User: The target is the FeoA domain protein from Clostridium baratii.

Target sequence: MELINLKPGEHGIIDSIKGDSKLTKRLLALGCIEGTEIIMKMAAPLGDPLIINFRGFDLAIRKKDAKNIILLA

Starting nanobody, numbered sequentially along the chain: EVQLQESGGGLVQAGGSLRLSCAASGSVSSILVYGWYRQAPGKQREVVAVIDDDGGATYVDSVKGRFTISRDNAKNTVYLQMNSLKPEDTAVYYCNVYLASPSLGQEWGKGTLVTVSS

Structure prediction before any mutation:
């Protein structure tokens, strides 16, 4: 299940993060890895970027990057 | 706490261009998303464009190809370049930010008037 399929207020647990992107490295530096619970907070107006939260940190990510974040079913 | 100051509005003929600026001050490191919104007389405020801290931009369909949102991180300023202006673009334009917080806050500018004459 991809992160982009979460509705606002829904939670997911990270199964894997695909690729070796700037976003991937930023997530790792913040401790956002496999097993981390992630909350879909909202989409910005126009639907992009998405605003997510993990461990109390808010982060804006674009949908094209969010498709690389896979959640446990 | 973030303060926003818009500038660059004015009167312009159809087909013309304007560049709006929004200078942010205060706790600017907490800004997640900048946005430009507009409110035409008798209408609800609508989003025009948003830009994230990495420069990714998204536009409402009615302004794609004509408007460009950009930012200057050194000045903590976001811009809206408006080209090929139409009378339908007449509105008060507002700058907005979403702020990192446990409950995501927003701050709004006071707005700048853009009038496009036919």

Model: Every structure and binding outcome discussed here is a computational prediction, not a measurement.

User: The first trial is S101G in CDR3, where the binder's serine makes a backbone hydrogen bond with target D58. In which direction does it push binding?

Model: Upward, in the prediction. G101 keeps that bond and adds a backbone bond to target K41. Glycine's small size and flexibility probably let the loop settle against both strand residues. S101G enters the working design.

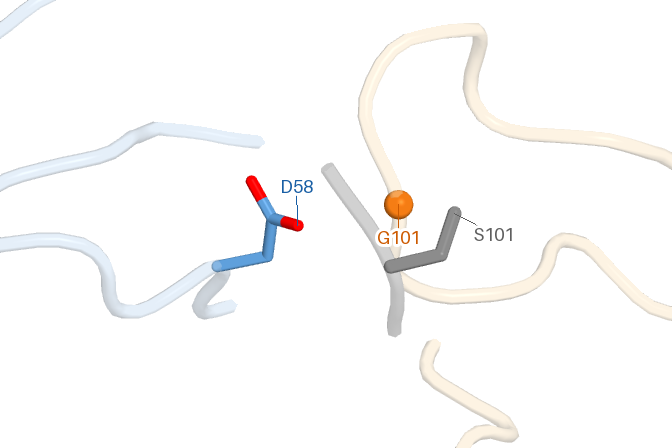
S101G near target D58, with the old side chain in gray, the new one in orange and target residues in blue. Throughout, dashed lines are the polar contacts of just the one model drawn; the text goes by what most predictions agree on, which may be fewer bonds.

User: Binder G101 now bonds to target K41 and D58, while its neighbor P102 only grazes K41. Does G101H/P102Y make the binder stick better?

Model: No, predicted binding is far worse. H101 keeps only the bond to D58, and Y102 makes a backbone bond to K41. Two bulky rings may suit this turn less well than glycine and proline, though their effects can't be separated.

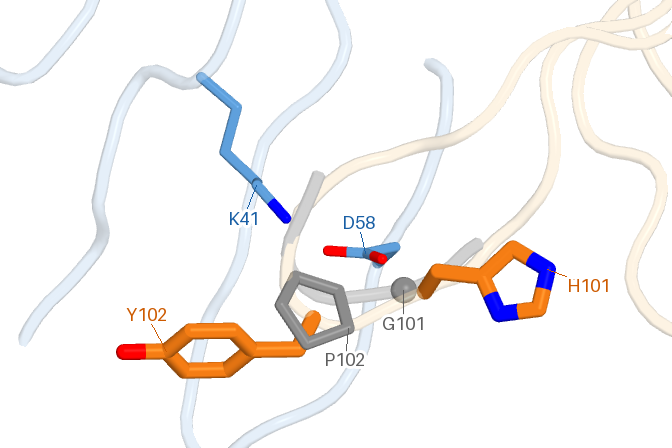
G101H/P102Y with target K41 and D58.

User: In CDR2, G56 lightly touches target R62. With G56K, would the complex be more or less stable?

Model: Less stable, as modelled. The lysine packs against R62, but the added contact brings no benefit. Two positive charges side by side may be a cost in this arrangement.

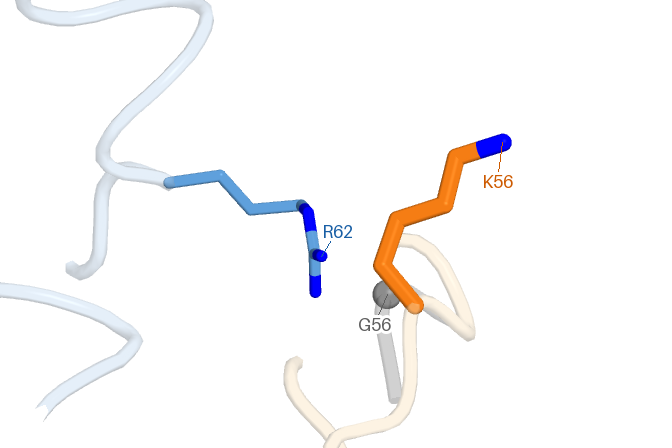
G56K beside target R62.

User: Binder G56 and Y59 just brush target R62 and L46, respectively. Is G56L/Y59G worth synthesizing for tighter binding?

Model: No, it is predicted to bind far worse. Neither new residue can be placed reliably against the target, so contacts offer no explanation. Removing one glycine and introducing another might disturb the shape of CDR2.

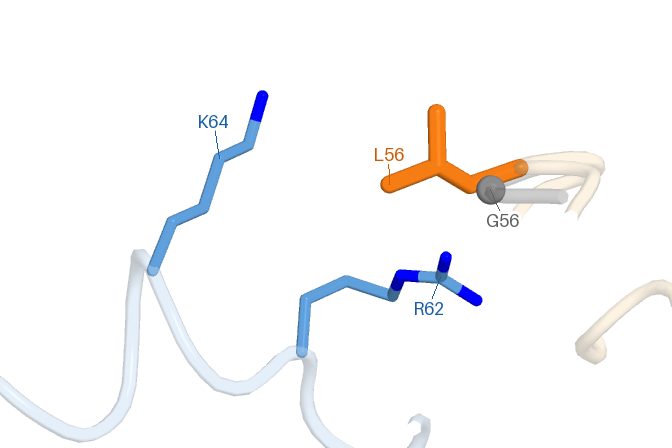
G56L with target R62 and K64.

User: In CDR2, D52 rests against target R62, and Y59 skims L46. Sort D52N/Y59E: stronger binder, weaker binder or no change?

Model: Essentially no predicted change. N52 packs on target P49 and hydrogen-bonds to the backbone of A60, while E59 still only skims L46. Binder V33 gains contact with target I51, but binder D54 loses its salt bridge to target K22. These gains and losses may cancel, and the working design still carries only S101G.

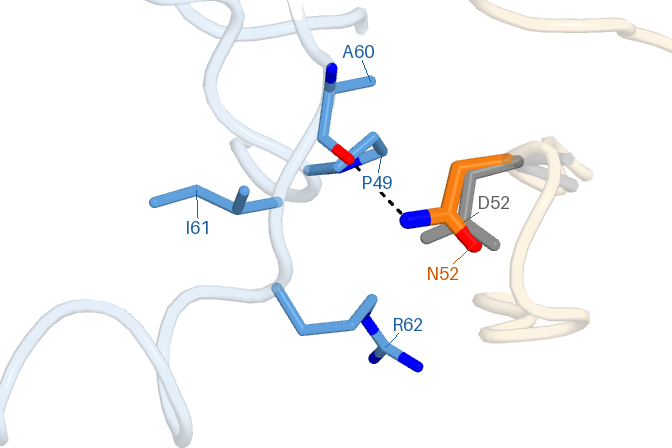
D52N with target P49, A60, I61 and R62.

User: Binder Y59 has little contact with target L46, and G101 has its backbone bonds to K41 and D58. Which way does Y59F/G101R push binding?

Model: Downward, by the prediction. F59 is as peripheral as the tyrosine was, while R101 loses both bonds and hardly reaches target D58. Arginine might seem a natural partner for aspartate, but no salt bridge appears. The lost bonds are the likelier cause.

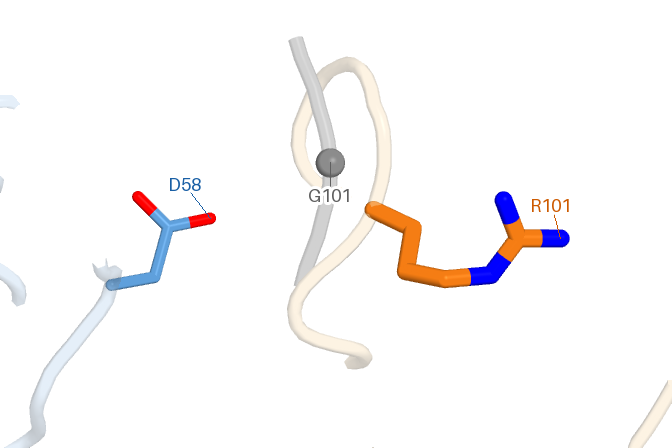
G101R near target D58.

User: A57 in CDR2 has no steady contact, and Y98 in CDR3 packs on target M42 and P45. Does A57G/Y98F improve binding?

Model: No, predicted binding stays roughly where it was. F98 keeps both contacts, G57 grazes target R62, and binder V33 picks up target I51. The tyrosine's hydroxyl seems dispensable on this nonpolar patch. The pair is not kept.

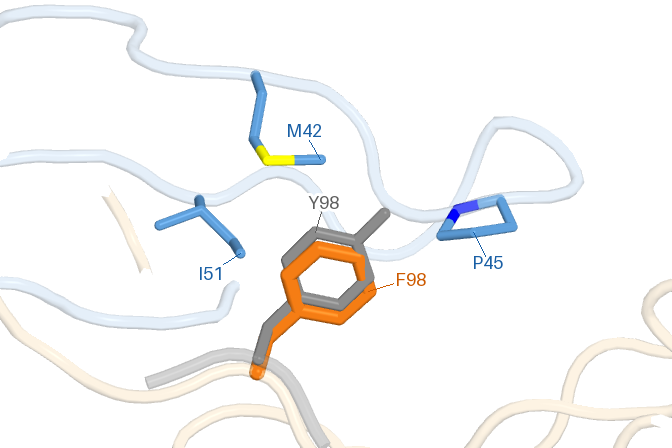
Y98F with target M42, P45 and I51.

User: V33 in CDR1 sits on target P49, and T58 in CDR2 on target L46. Would V33L/T58D make the complex more or less stable?

Model: More stable, in the model. L33 stays on P49. The binder's new D58 still packs on L46 and adds a salt bridge to target R62, although it also lies near the like-charged target D48. The bridge may outweigh that repulsion, and leucine may fit the proline better, but neither substitution is tested alone. Both join the working design.

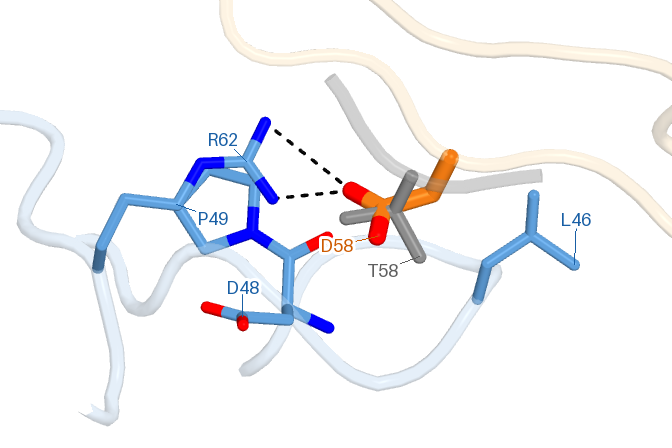
T58D with target L46, D48, P49 and R62.

User: Binder D52 now forms a salt bridge with target R62, and Y59 remains at the edge of L46. Is D52A/Y59T worth making?

Model: No, its predicted binding is far weaker. A52 only grazes target P49, and T59 hardly touches L46. Binder D58 also leaves both R62 and target D48, while binder V60 gains contact with L46. Losing both bridges to R62 is the likely cost. Asparagine at 52 is tolerated in the earlier background, perhaps because it can still hydrogen-bond, as the alanine side chain cannot.

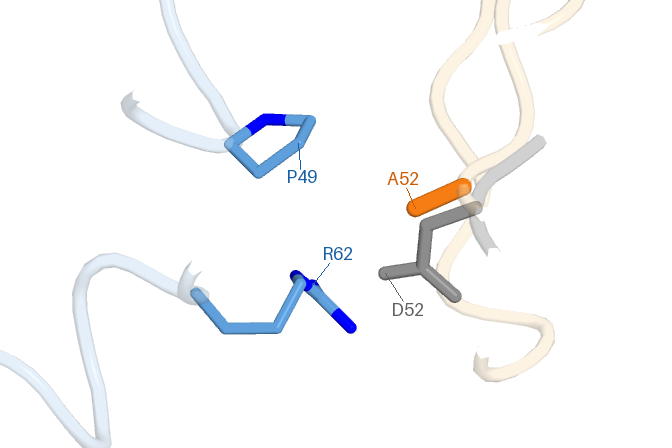
D52A with target P49 and R62.

User: V50 in CDR2 makes only slight contact with target P45, L46 and D48, and binder Y98 packs on M42 and P45. Is V50H/Y98L stronger, weaker or unchanged?

Model: A stronger binder, as predicted. H50 packs on target A44, P45 and L46 and hydrogen-bonds to the L46 backbone. L98 lies on target M42 and I51, while binder L32 lets go of I51. Histidine plausibly fills space along the target loop, with leucine suiting the hydrophobic strand residues. The pair shares the credit and enters the working design.

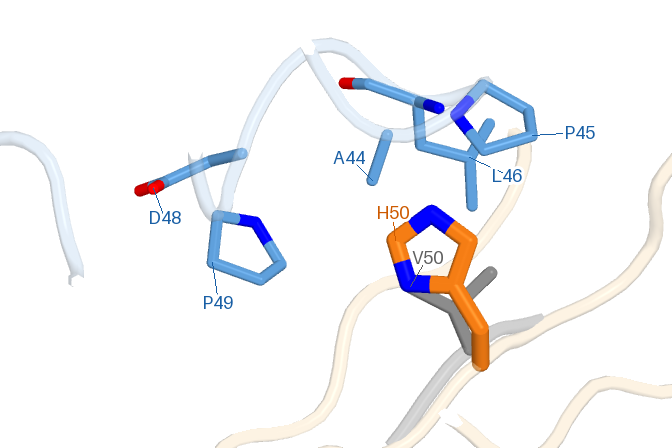
V50H with target A44, P45, L46, D48 and P49.

User: L104 in CDR3 packs against target K41, M42 and I51. In which direction does L104F move binding?

Model: The prediction moves downward. F104 keeps those contacts and also reaches target D58, but binder G101 loses its backbone bond to K41. The larger ring may nudge the loop out of position.

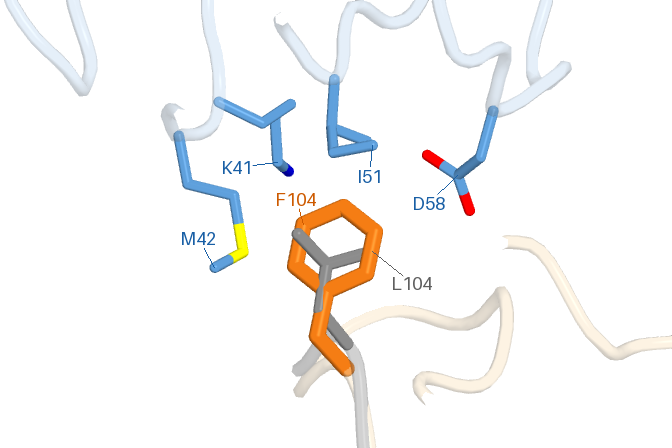
L104F with target K41, M42, I51 and D58.

User: S103, also in CDR3, has no consistent contact with the target. Does S103R help the binder stick?

Model: No, computed binding is about the same. The arginine finds no steady partner either, probably because it faces solvent. The working design keeps serine.

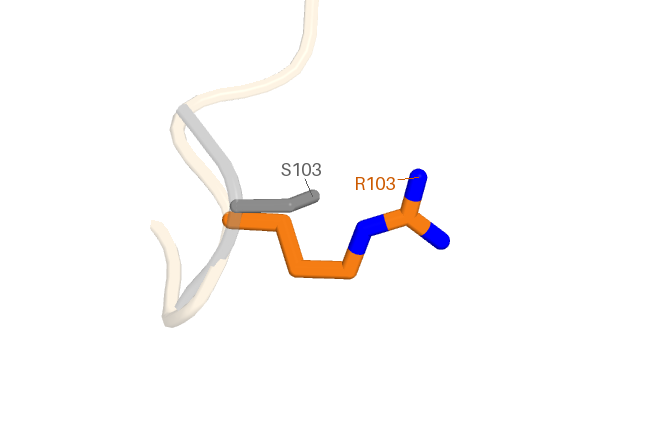
S103R, with no target residue close enough to be drawn.

User: In the current working design, G56 makes a backbone hydrogen bond with target R62. Would G56K leave this complex more or less stable?

Model: About equally stable, in the model. K56 keeps the bond and packs on R62. The earlier predicted penalty may be softened by binder D58, whose negative charge now sits by R62. Lysine helps in neither background, so glycine stays.

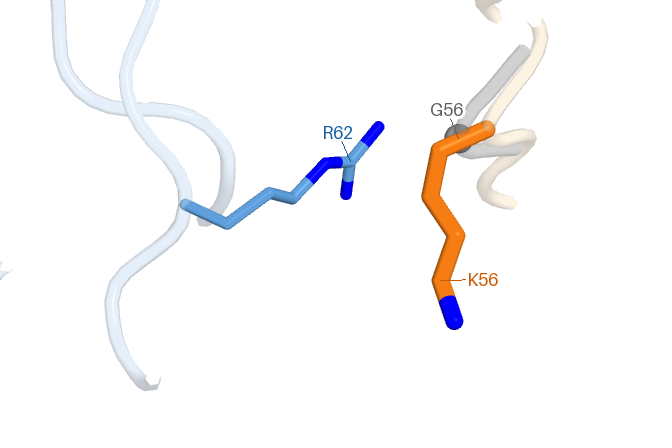
G56K next to target R62.

User: Binder H50 covers target A44, P45 and L46 and bonds to the L46 backbone, while L98 packs on M42 and I51. Is H50M/L98W worth synthesizing?

Model: No, it is expected to bind worse. M50 retains only P45, and W98 only M42, although binder L32 and L33 both pick up target I51. Methionine cannot replace histidine's hydrogen bond, and tryptophan may be too large for the patch. Either could account for the decline.

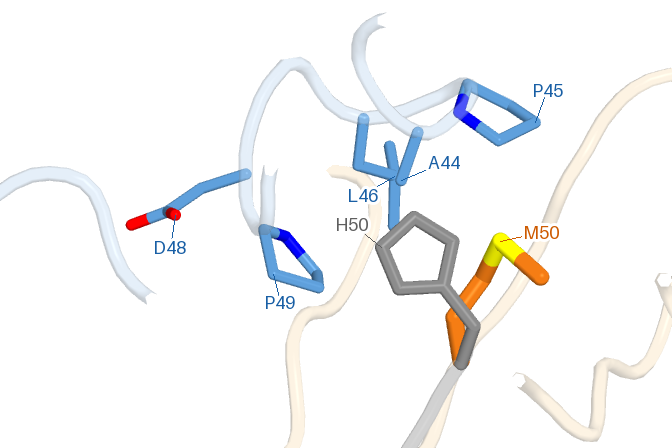
H50M with target A44, P45, L46, D48 and P49.

User: In CDR3, L104 lies on target K41, M42 and I51, and Q106 has no steady contact. Which bin does L104F/Q106D fall in: stronger, weaker or no change?

Model: No change, as computed. F104 again adds target D58, and binder G101 again loses its bond to K41. D106 finds no lasting partner, so the contacts don't explain why the pair fares better than L104F alone. Neither is carried forward.

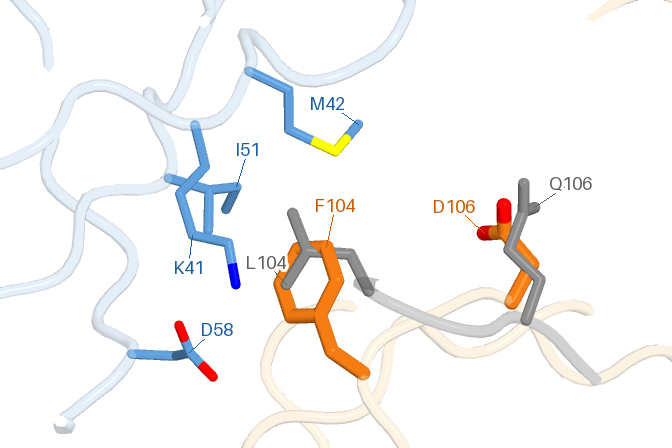
L104F/Q106D with target K41, M42, I51 and D58.

User: Binder L33 packs on target P49, and A100 in CDR3 packs on target D58. Which way does L33T/A100P push binding?

Model: Sharply downward, in the prediction. T33 merely brushes target P49 and A60, while P100 stays on target D58. Binder H50 loses target P45, and a salt bridge gained between binder D53 and target R26 does not compensate. Threonine may be too small and polar for this spot, or proline may strain CDR3 just before G101.

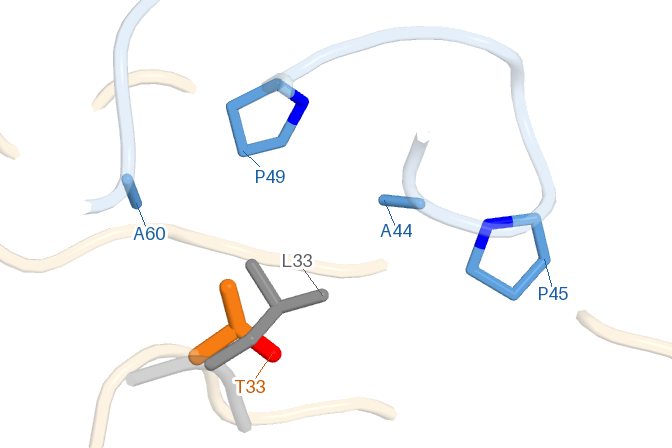
L33T with target A44, P45, P49 and A60.

User: Binder A57 now lightly touches target R62. Does A57Q make binding any tighter?

Model: No, modelled binding holds about level. The longer glutamine still only grazes R62, which suggests a position at the rim of the interface. Alanine stays.

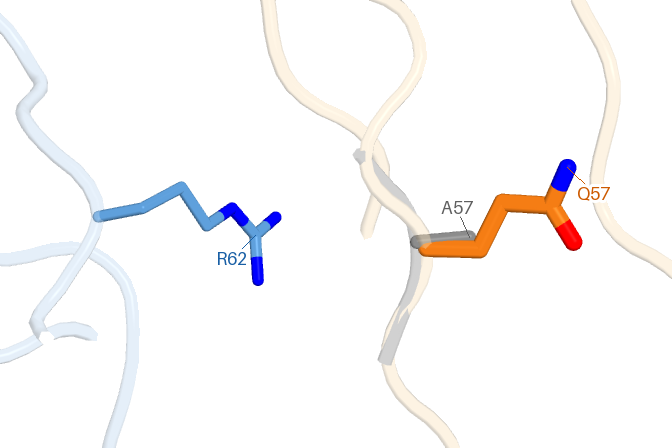
A57Q near target R62.

User: Binder Y59 skims target L46, and G101 bonds through the backbone to K41 and D58. With Y59I/G101V, is the complex more or less stable?

Model: It is predicted to be less stable. I59 remains marginal and binder V60 gains contact with L46, but V101 has no steady contact at all. Branched valine probably cannot take the conformation glycine does. Histidine and arginine at 101 also cost backbone bonds, though each comes with a second substitution.

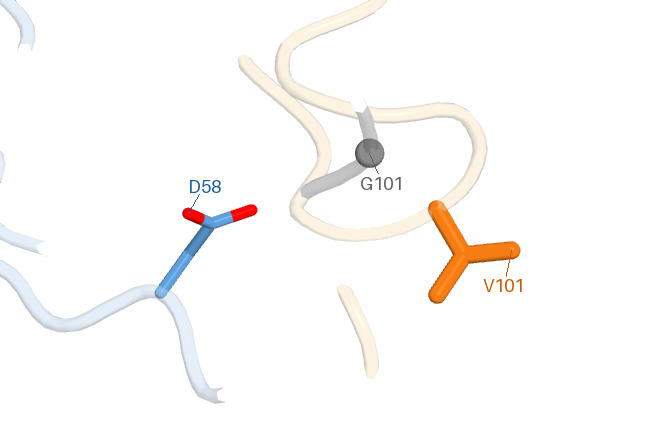
G101V near target D58.

User: Binder L33 rests on target P49. Is L33W worth making for tighter binding?

Model: No, the prediction is far worse. W33 leaves P49 and spreads over target M42, A44, P45 and I51. Binder L32 gains I51, but H50 loses P45. Tryptophan touches more of the target, yet probably crowds a patch that binder H50 and L98 already occupy.

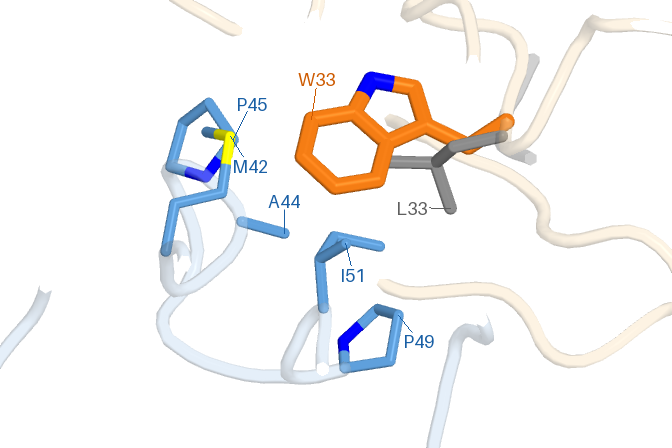
L33W with target M42, A44, P45, P49 and I51.

User: Which design is best overall, and what does this target want from a binder?

Model: The best is V33L/V50H/T58D/Y98L/S101G. It is predicted to bind far better than the starting nanobody, with moderate confidence in the modelled interface.

Its sequence: EVQLQESGGGLVQAGGSLRLSCAASGSVSSILLYGWYRQAPGKQREVVAHIDDDGGADYVDSVKGRFTISRDNAKNTVYLQMNSLKPEDTAVYYCNVLLAGPSLGQEWGKGTLVTVSS

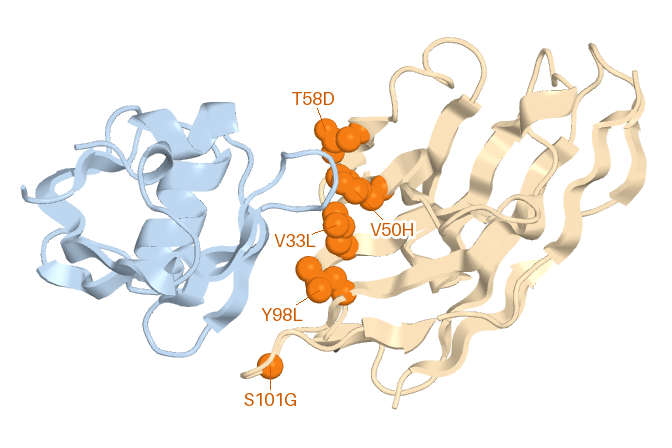
The final complex, with the target in pale blue, the binder in pale orange and side chains that differ from the start as orange spheres.

The predictions favor medium-sized hydrophobic side chains on the target's nonpolar surface: binder L33 on P49, and L98 and L104 on M42 and I51. Along the target loop from A44 to L46, they favor histidine at binder position 50, which both packs and hydrogen-bonds, supported by framework V47.

Target R62 appears best served by aspartates at binder positions 52 and 58, with G56 adding a backbone bond. In CDR3, glycine is favored at 101 for its backbone bonds to target K41 and D58, while binder L32 and A100 pack on that same target aspartate. Several of these preferences rest on paired substitutions, so individual contributions remain uncertain.

The predictions argue against tryptophan at binder position 33, and less directly against threonine there, tryptophan at 98, methionine at 50, alanine at 52 and bulk at 101. Lysine at 56 and phenylalanine at 104 are neutral at best, and the substitutions tried at 57 and 103 offer nothing. Overall, the predictions favor side chains that fit while preserving neighboring hydrogen bonds and salt bridges over larger ones that simply touch more of the target.